Designing a minibinder against MobI(A/C)

The target is the conjugative transfer protein MobI(A/C) from an unclassified Haliea, and the sequence used may be one domain of it. The site is a helical surface that mixes nonpolar, polar and charged side chains.

Target sequence: MTIHDKDPWYQSFRDLIAVEVSALREQTQSQVNYFWQQHHETHATRPYDEWGRLGLRLRDRSVVFGIEWYLNSYYGPRKKRVVVSKAVTLAADRSAKLAEVTSKLKAWELELTQSLEPQFTIVRRQLDEFVKMNLRAQIYVQRKQKLRSTNG

The starting binder has 90 residues and meets the site with two helices: QLLKEIKADMNAYLKFKQRMEQVIEELEAELREVEEEEEEGEDDDDDEEREEEKRRIRRRIAQARQKLQNRQQAWIKAMLALLEELEEEE

Backbone model:
Amino acid sequence: MTIHDKDPWYQSFRDLIAVEVSALREQTQSQVNYFWQQHHETHATRPYDEWGRLGLRLRDRSVVFGIEWYLNSYYGPRKKRVVVSKAVTLAADRSAKLAEVTSKLKAWELELTQSLEPQFTIVRRQLDEFVKMNLRAQIYVQRKQKLRSTNG
Amino acid sequence: QLLKEIKADMNAYLKFKQRMEQVIEELEAELREVEEEEEEGEDDDDDEEREEEKRRIRRRIAQARQKLQNRQQAWIKAMLALLEELEEEE
């Protein structure tokens, strides 16, 4: 979708939002890498009964990205064991509902969530604002394009 | 008009951001210079002065980053308001 060539503000606006989102993604990816580093170190150095079930990932979307905790559950006998991953849902304030899974976390996992999730909540709220900005600008541009088409 | 205000607000934020990022970069360079100055001398006053200088520079970096974050939040709020007014004018 291209803006009319007489007024390039929309492309500059989109580019500025993309720069801000990219910076947040880089910052957040570093924190995700830190989580997995701790996870792998624990699994490499501690017995199986201290291994964690929690995972963390970034989910790319069209304008922004999501930050998702997930919990692995294991079912069935050892030879036919099935792993089911379930995403932790978000509350209205954009925090992850980690209280719903706390009883299934090891102490080191709980410490990681307490260290990381407040920052993730802040990032999710900021990303929501960028989505709002983009949507409103897009609606304006689409309205102008539609008006030009119907006059044609 | 409102579109002109949107363009001006966007440009003002970009200019402030670039200037602030330059300030932070310069402060980080100053910090590296202080960190690279080493003396193996034991128990002297220069070490205490050097540590105090590092703390001052780190505080200025933190203040500059906070100013940039505050300005970004103000920009987001102002831009959303302008876009809402633009939508209502039509």

Every structure and effect on binding described here is computed, not measured. Each candidate is made from the best design so far, the incumbent, and compared with it. Its changes are kept only if it becomes the new incumbent.

The first candidate has leucine in place of Trp75 and phenylalanine in place of Ile76. Predicted affinity is far lower. On the binder's second helix, Trp75 lies against target Leu16 and Met133, and Ile76 against target Glu129, Phe130 and Met133. Shrinking one and enlarging the other may spoil this fit, but the candidate has no reliable modelled position to show which matters.

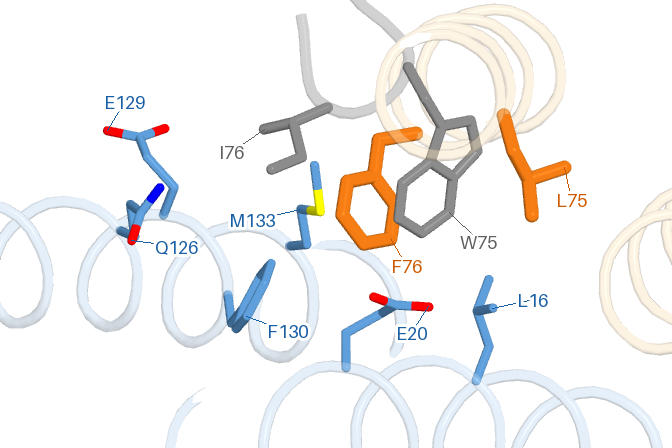
Leu75 and Phe76 near target Leu16, Phe130 and Met133, with old side chains gray, new ones orange and target residues blue. Only one of the repeated predictions is pictured each time, with dashes for its possible hydrogen bonds; only those that persist from model to model count as bonds in the text.

Phenylalanine in place of Glu28 leaves predicted affinity about the same. Neither side chain makes steady contact with the target from this part of the first helix.

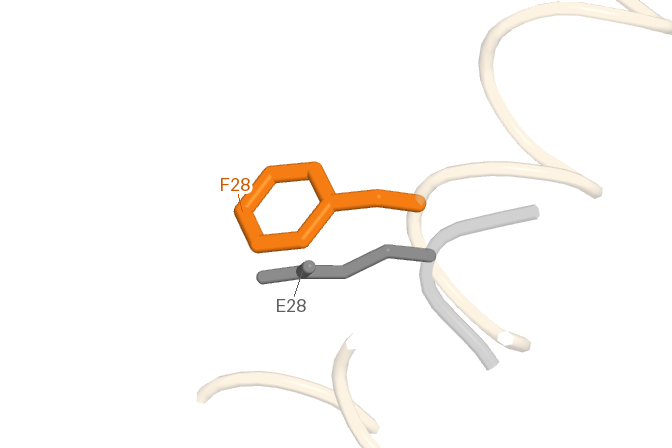
Phenylalanine in place of Glu28, with no target residue close enough to draw.

Leucine in place of Glu90, at the binder's tip, is expected to enhance affinity. The glutamate forms a salt bridge with target Lys144, whereas leucine rests on target Tyr140, Arg143 and Leu147. Covering nonpolar surface probably outweighs an exposed charge pair, even though binder Glu84 also loses its bridge to target Arg136. This candidate becomes the incumbent.

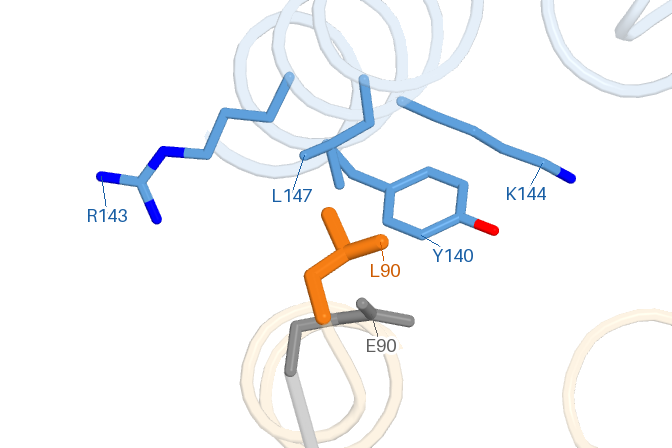
Leucine in place of Glu90, beside target Tyr140, Arg143, Lys144 and Leu147.

With methionine in place of Tyr13 and phenylalanine in place of Leu83, predicted affinity is much lower. Binder Tyr13 touches target Leu16 and hydrogen-bonds to target Glu20, while Leu83 nestles among target Trp9, Phe13, Met133, Arg136 and Ala137. Methionine lacks the hydroxyl and phenylalanine may crowd the hollow, but the resulting complex is too uncertain to tell.

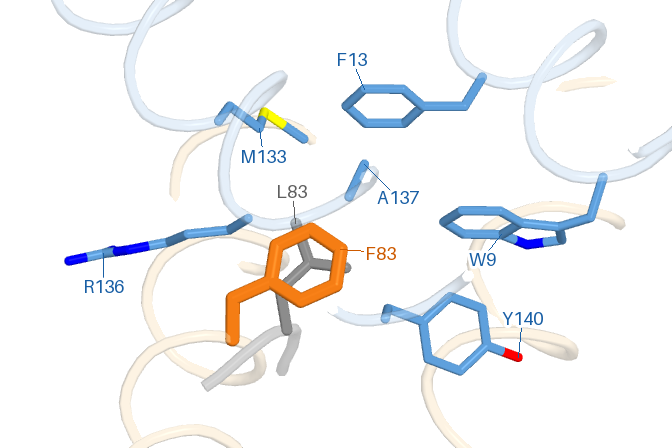
Phenylalanine in place of Leu83, among target Trp9, Phe13, Met133 and Ala137.

Isoleucine in place of Tyr13, with aspartate in place of Glu87, is expected to reduce affinity sharply. Isoleucine cannot keep the hydrogen bond, and the shorter aspartate may not reach target Arg136 and Arg143, with which Glu87 pairs. No dependable arrangement emerges to test either idea.

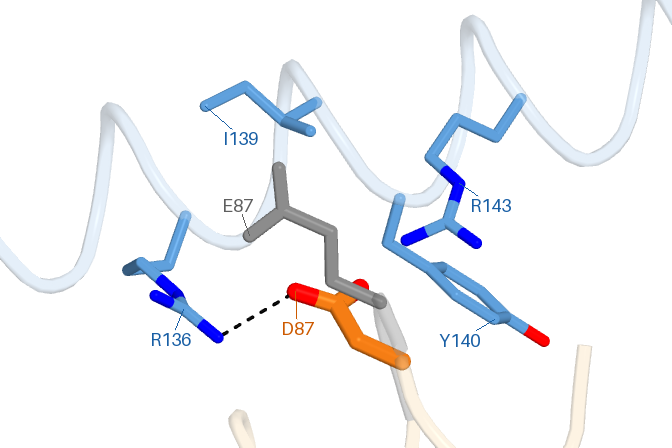
Aspartate in place of Glu87, near target Arg136 and Arg143.

The next candidate has glutamate in place of Lys17 and methionine in place of Leu83, and its predicted affinity is far lower. Binder Lys17 forms a salt bridge with target Glu20, so the change sets like charges together. Methionine may also fill the Leu83 hollow poorly. With the binder's placement unresolved, both explanations remain open.

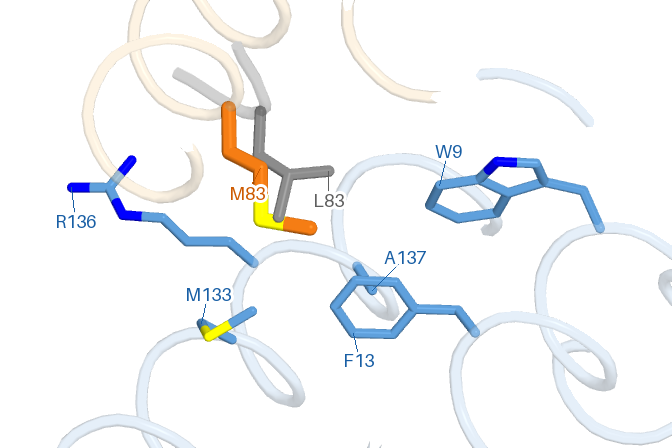
Methionine in place of Leu83, among target Trp9, Phe13, Met133 and Ala137.

Alanine in place of Met10 is expected to reduce affinity greatly. The methionine reaches from the first helix to target Phe13 and Leu16, but alanine touches only Leu16. Binder Tyr13 and Leu83 lose some packing too, and new contacts elsewhere do not compensate. A long nonpolar side chain seems to help seat the helix.

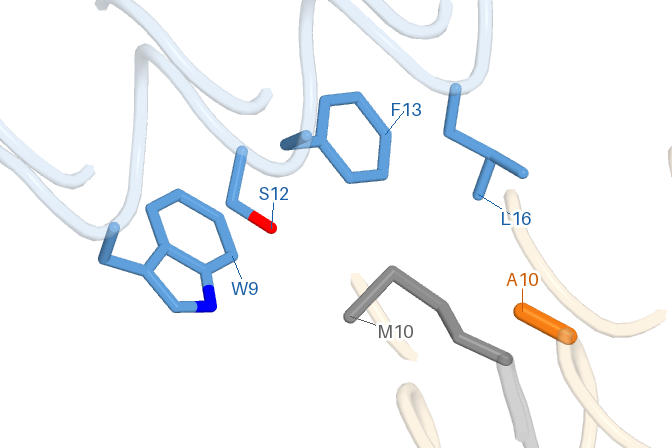
Alanine in place of Met10, near target Phe13 and Leu16.

Lysine in place of Arg32, with arginine in place of Gln72, gives higher predicted affinity. Binder position 32 stays clear of the target. Gln72 hydrogen-bonds to target Glu20 and Gln126, while arginine forms a salt bridge with Glu20 and lies against target Phe130. Binder Gln69 also gains contacts with target Gln119 and Ile122. Arginine's charge and reach are the likelier cause, though they are not tested alone. Both changes enter the incumbent.

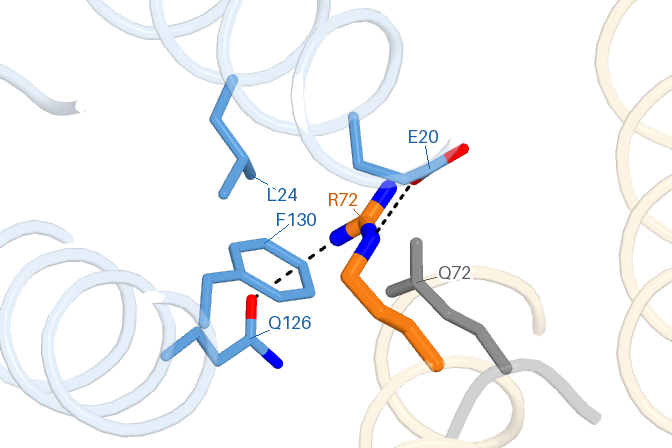
Arginine in place of Gln72, among target Glu20, Leu24, Gln126 and Phe130.

Predicted affinity is higher with serine in place of Lys17. The salt bridge to target Glu20 becomes a hydrogen bond, binder Arg72 gains contact with target Leu24, and binder Lys7 and Tyr13 settle against target Trp9 and Leu16 respectively. With Arg72 already pairing with Glu20, a small neutral partner may fit better than another long cation. The serine is carried forward.

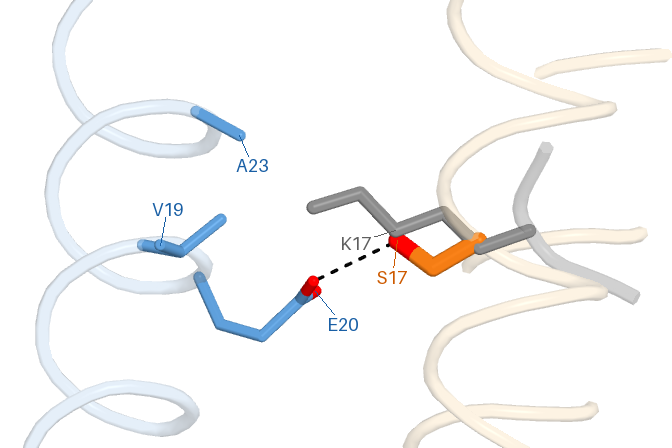
Serine in place of Lys17, beside target Glu20 and Ala23.

Glycine in place of Met10 and phenylalanine in place of Tyr13 are together expected to reduce affinity. Glycine only grazes target Leu16, giving up methionine's packing on target Ser12 and Phe13. The new phenylalanine touches target Glu20 but cannot hydrogen-bond to it. Either loss could contribute, and fresh contacts along the first helix may explain why the fall is milder than with alanine.

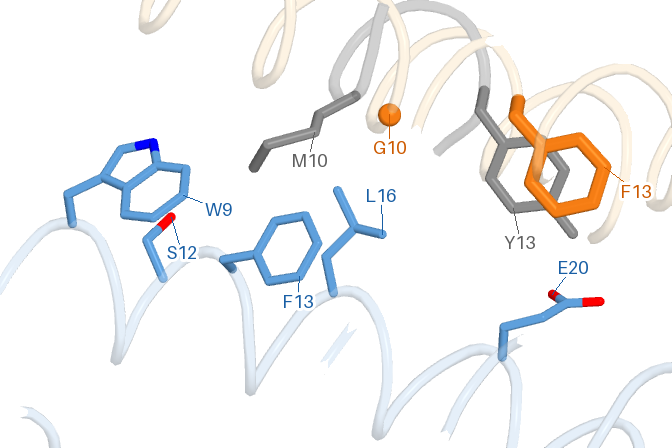
Gly10 and Phe13 of the binder, near target Phe13, Leu16 and Glu20.

Phenylalanine in place of Glu87 has little effect on predicted affinity. A salt bridge to target Arg143 gives way to packing on Arg143 and Tyr140, apparently an even trade. The incumbent stands.

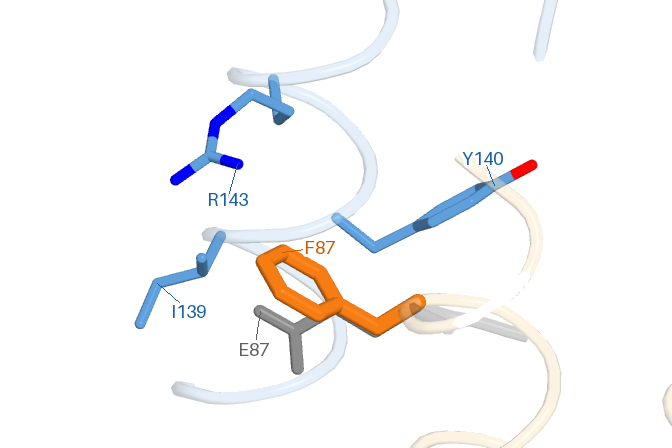
Phenylalanine in place of Glu87, beside target Tyr140 and Arg143.

A candidate with phenylalanine in place of Glu28 and alanine in place of Gln69 has higher predicted affinity. The phenylalanine just brushes target Ser30. Alanine gives up glutamine's contacts with target Gln119 and Ile122 but keeps the backbone hydrogen bond to target Gln126, and binder Arg58 now meets target Tyr34. These contacts do not clearly explain the gain, and Phe28 made no difference in the earlier background. Both changes are kept.

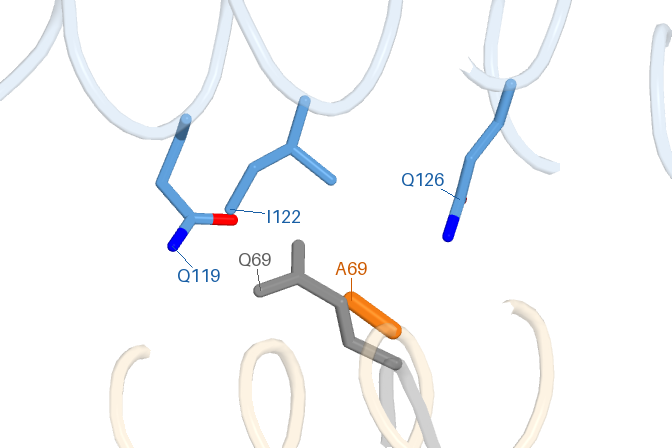
Alanine in place of Gln69, near target Gln119, Ile122 and Gln126.

Threonine in place of Trp75, with tryptophan in place of Leu86, is expected to reduce affinity severely. Threonine offers little surface to target Leu16 and Met133, and tryptophan may be too bulky where Leu86 meets target Tyr140. The modelled complex is too unreliable to apportion the loss.

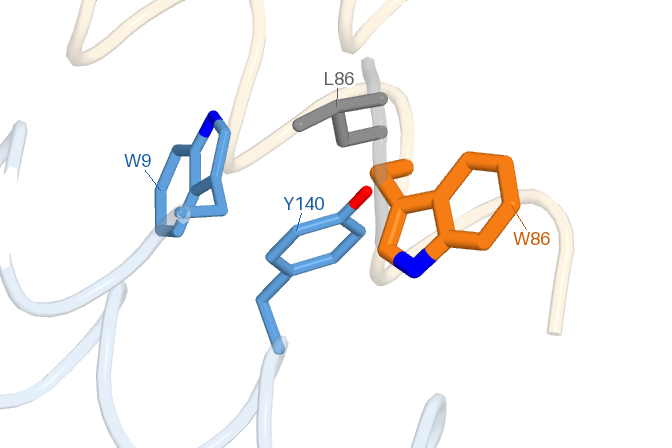
Tryptophan in place of Leu86, near target Trp9 and Tyr140.

With glutamate in place of Arg60 and phenylalanine in place of Trp75, predicted affinity is essentially unchanged. Binder position 60 has no lasting target contact. Phenylalanine loses target Met133 but stays on Leu16, suggesting that a smaller aromatic ring suffices.

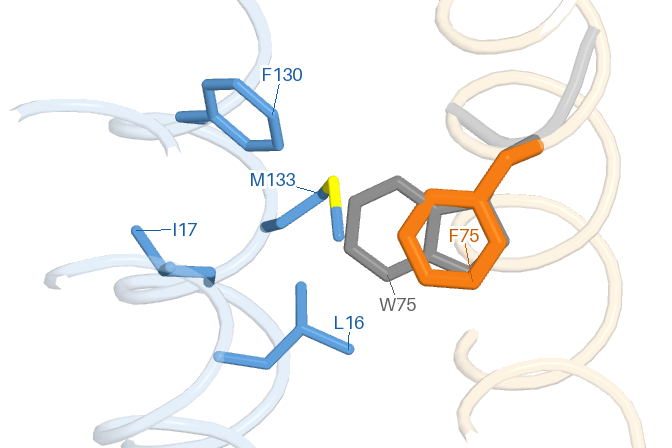
Phenylalanine in place of Trp75, near target Leu16 and Met133.

Histidine in place of Leu86 and proline in place of Glu87 lower predicted affinity. Both original residues touch target Tyr140, and Glu87 now pairs with target Arg136. Neither replacement holds a steady contact, and binder Leu90 loses target Lys144 and Leu147. Proline, which lacks a backbone amide hydrogen, may unsettle the end of the helix, although histidine could also contribute.

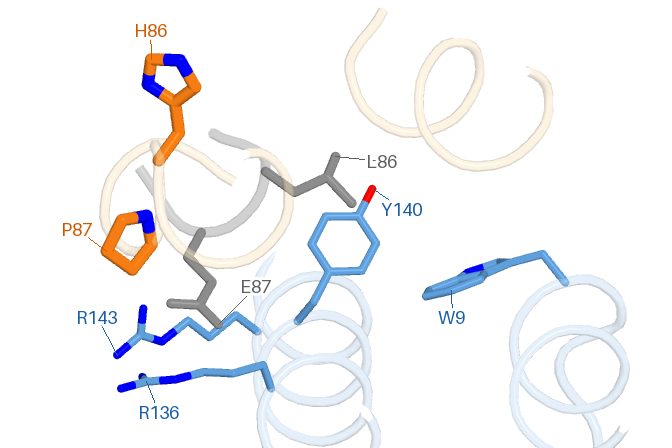
His86 and Pro87 near target Arg136, Tyr140 and Arg143.

Asparagine in place of Gln66 barely alters predicted affinity. The shorter side chain drops a hydrogen bond to target Gln119, which therefore seems to add little.

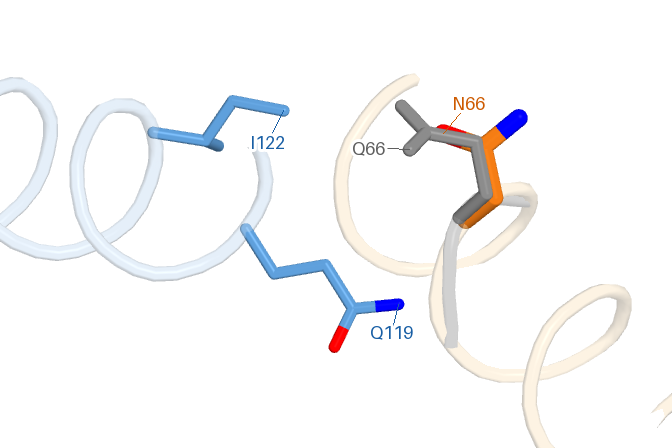
Asparagine in place of Gln66, near target Gln119 and Ile122.

Combining asparagine in place of Gln66 with phenylalanine in place of Trp75 also leaves predicted affinity level. Here the asparagine does reach target Gln119, and the ring again touches target Leu16 without Met133. Neither change is adopted.

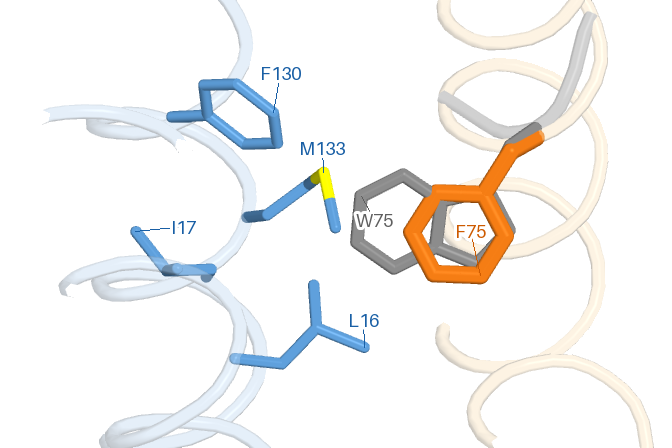
Phenylalanine in place of Trp75, with target Leu16, Phe130 and Met133.

For serine in place of Trp75, predicted affinity is far lower. Serine keeps no steady hold on the target, and binder Met10, Tyr13 and Arg58 lose packing as well, despite some new contacts on the first helix. This single change, set beside the leucine, threonine and phenylalanine candidates, suggests that the position needs a broad aromatic face.

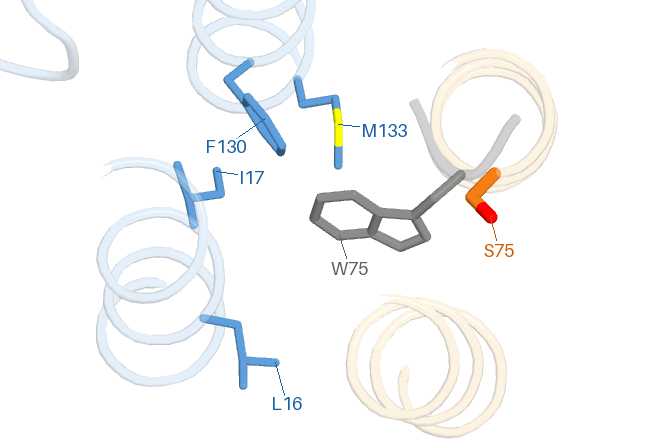
Serine in place of Trp75, near target Leu16 and Met133.

The best design overall is the incumbent carrying Ser17, Phe28, Lys32, Ala69, Arg72 and Leu90. Its predicted affinity is far higher than that of the starting binder, and its interface is modelled with confidence.

Final sequence: QLLKEIKADMNAYLKFSQRMEQVIEELFAELKEVEEEEEEGEDDDDDEEREEEKRRIRRRIAQARQKLANRRQAWIKAMLALLEELEEEL

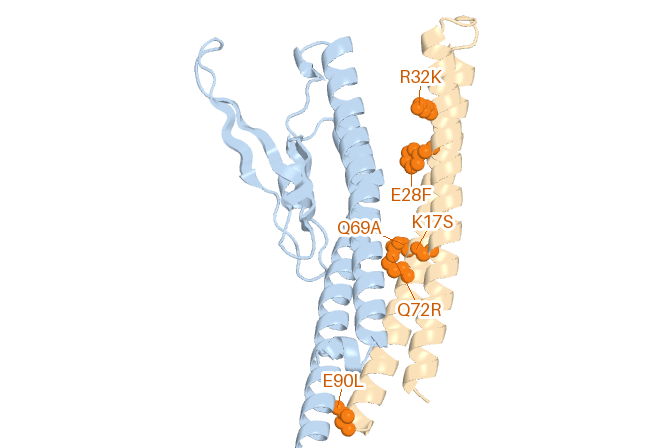
The final complex, with the target pale blue, the binder pale orange and side chains that differ from the start as orange spheres.

The predictions favor a binder that covers the nonpolar surface formed by target Trp9, Phe13, Leu16, Phe130 and Met133. This calls for a long nonpolar side chain at binder position 10 and an aromatic ring at 75. Ile76 and Leu83 complete the packing and seem worth keeping, though they were only altered alongside other changes. Around target Glu20, the favored binder residues are arginine at 72, a small hydrogen-bonding serine at 17 and, with similar caution, tyrosine at 13. Near target Tyr140 and Leu147, they are leucine at 90 and probably 86, with glutamate or phenylalanine at 87.

The predictions argue against small side chains at binder positions 10 and 75. Less directly, they warn against an acid facing target Glu20 and a proline near the end of the second helix.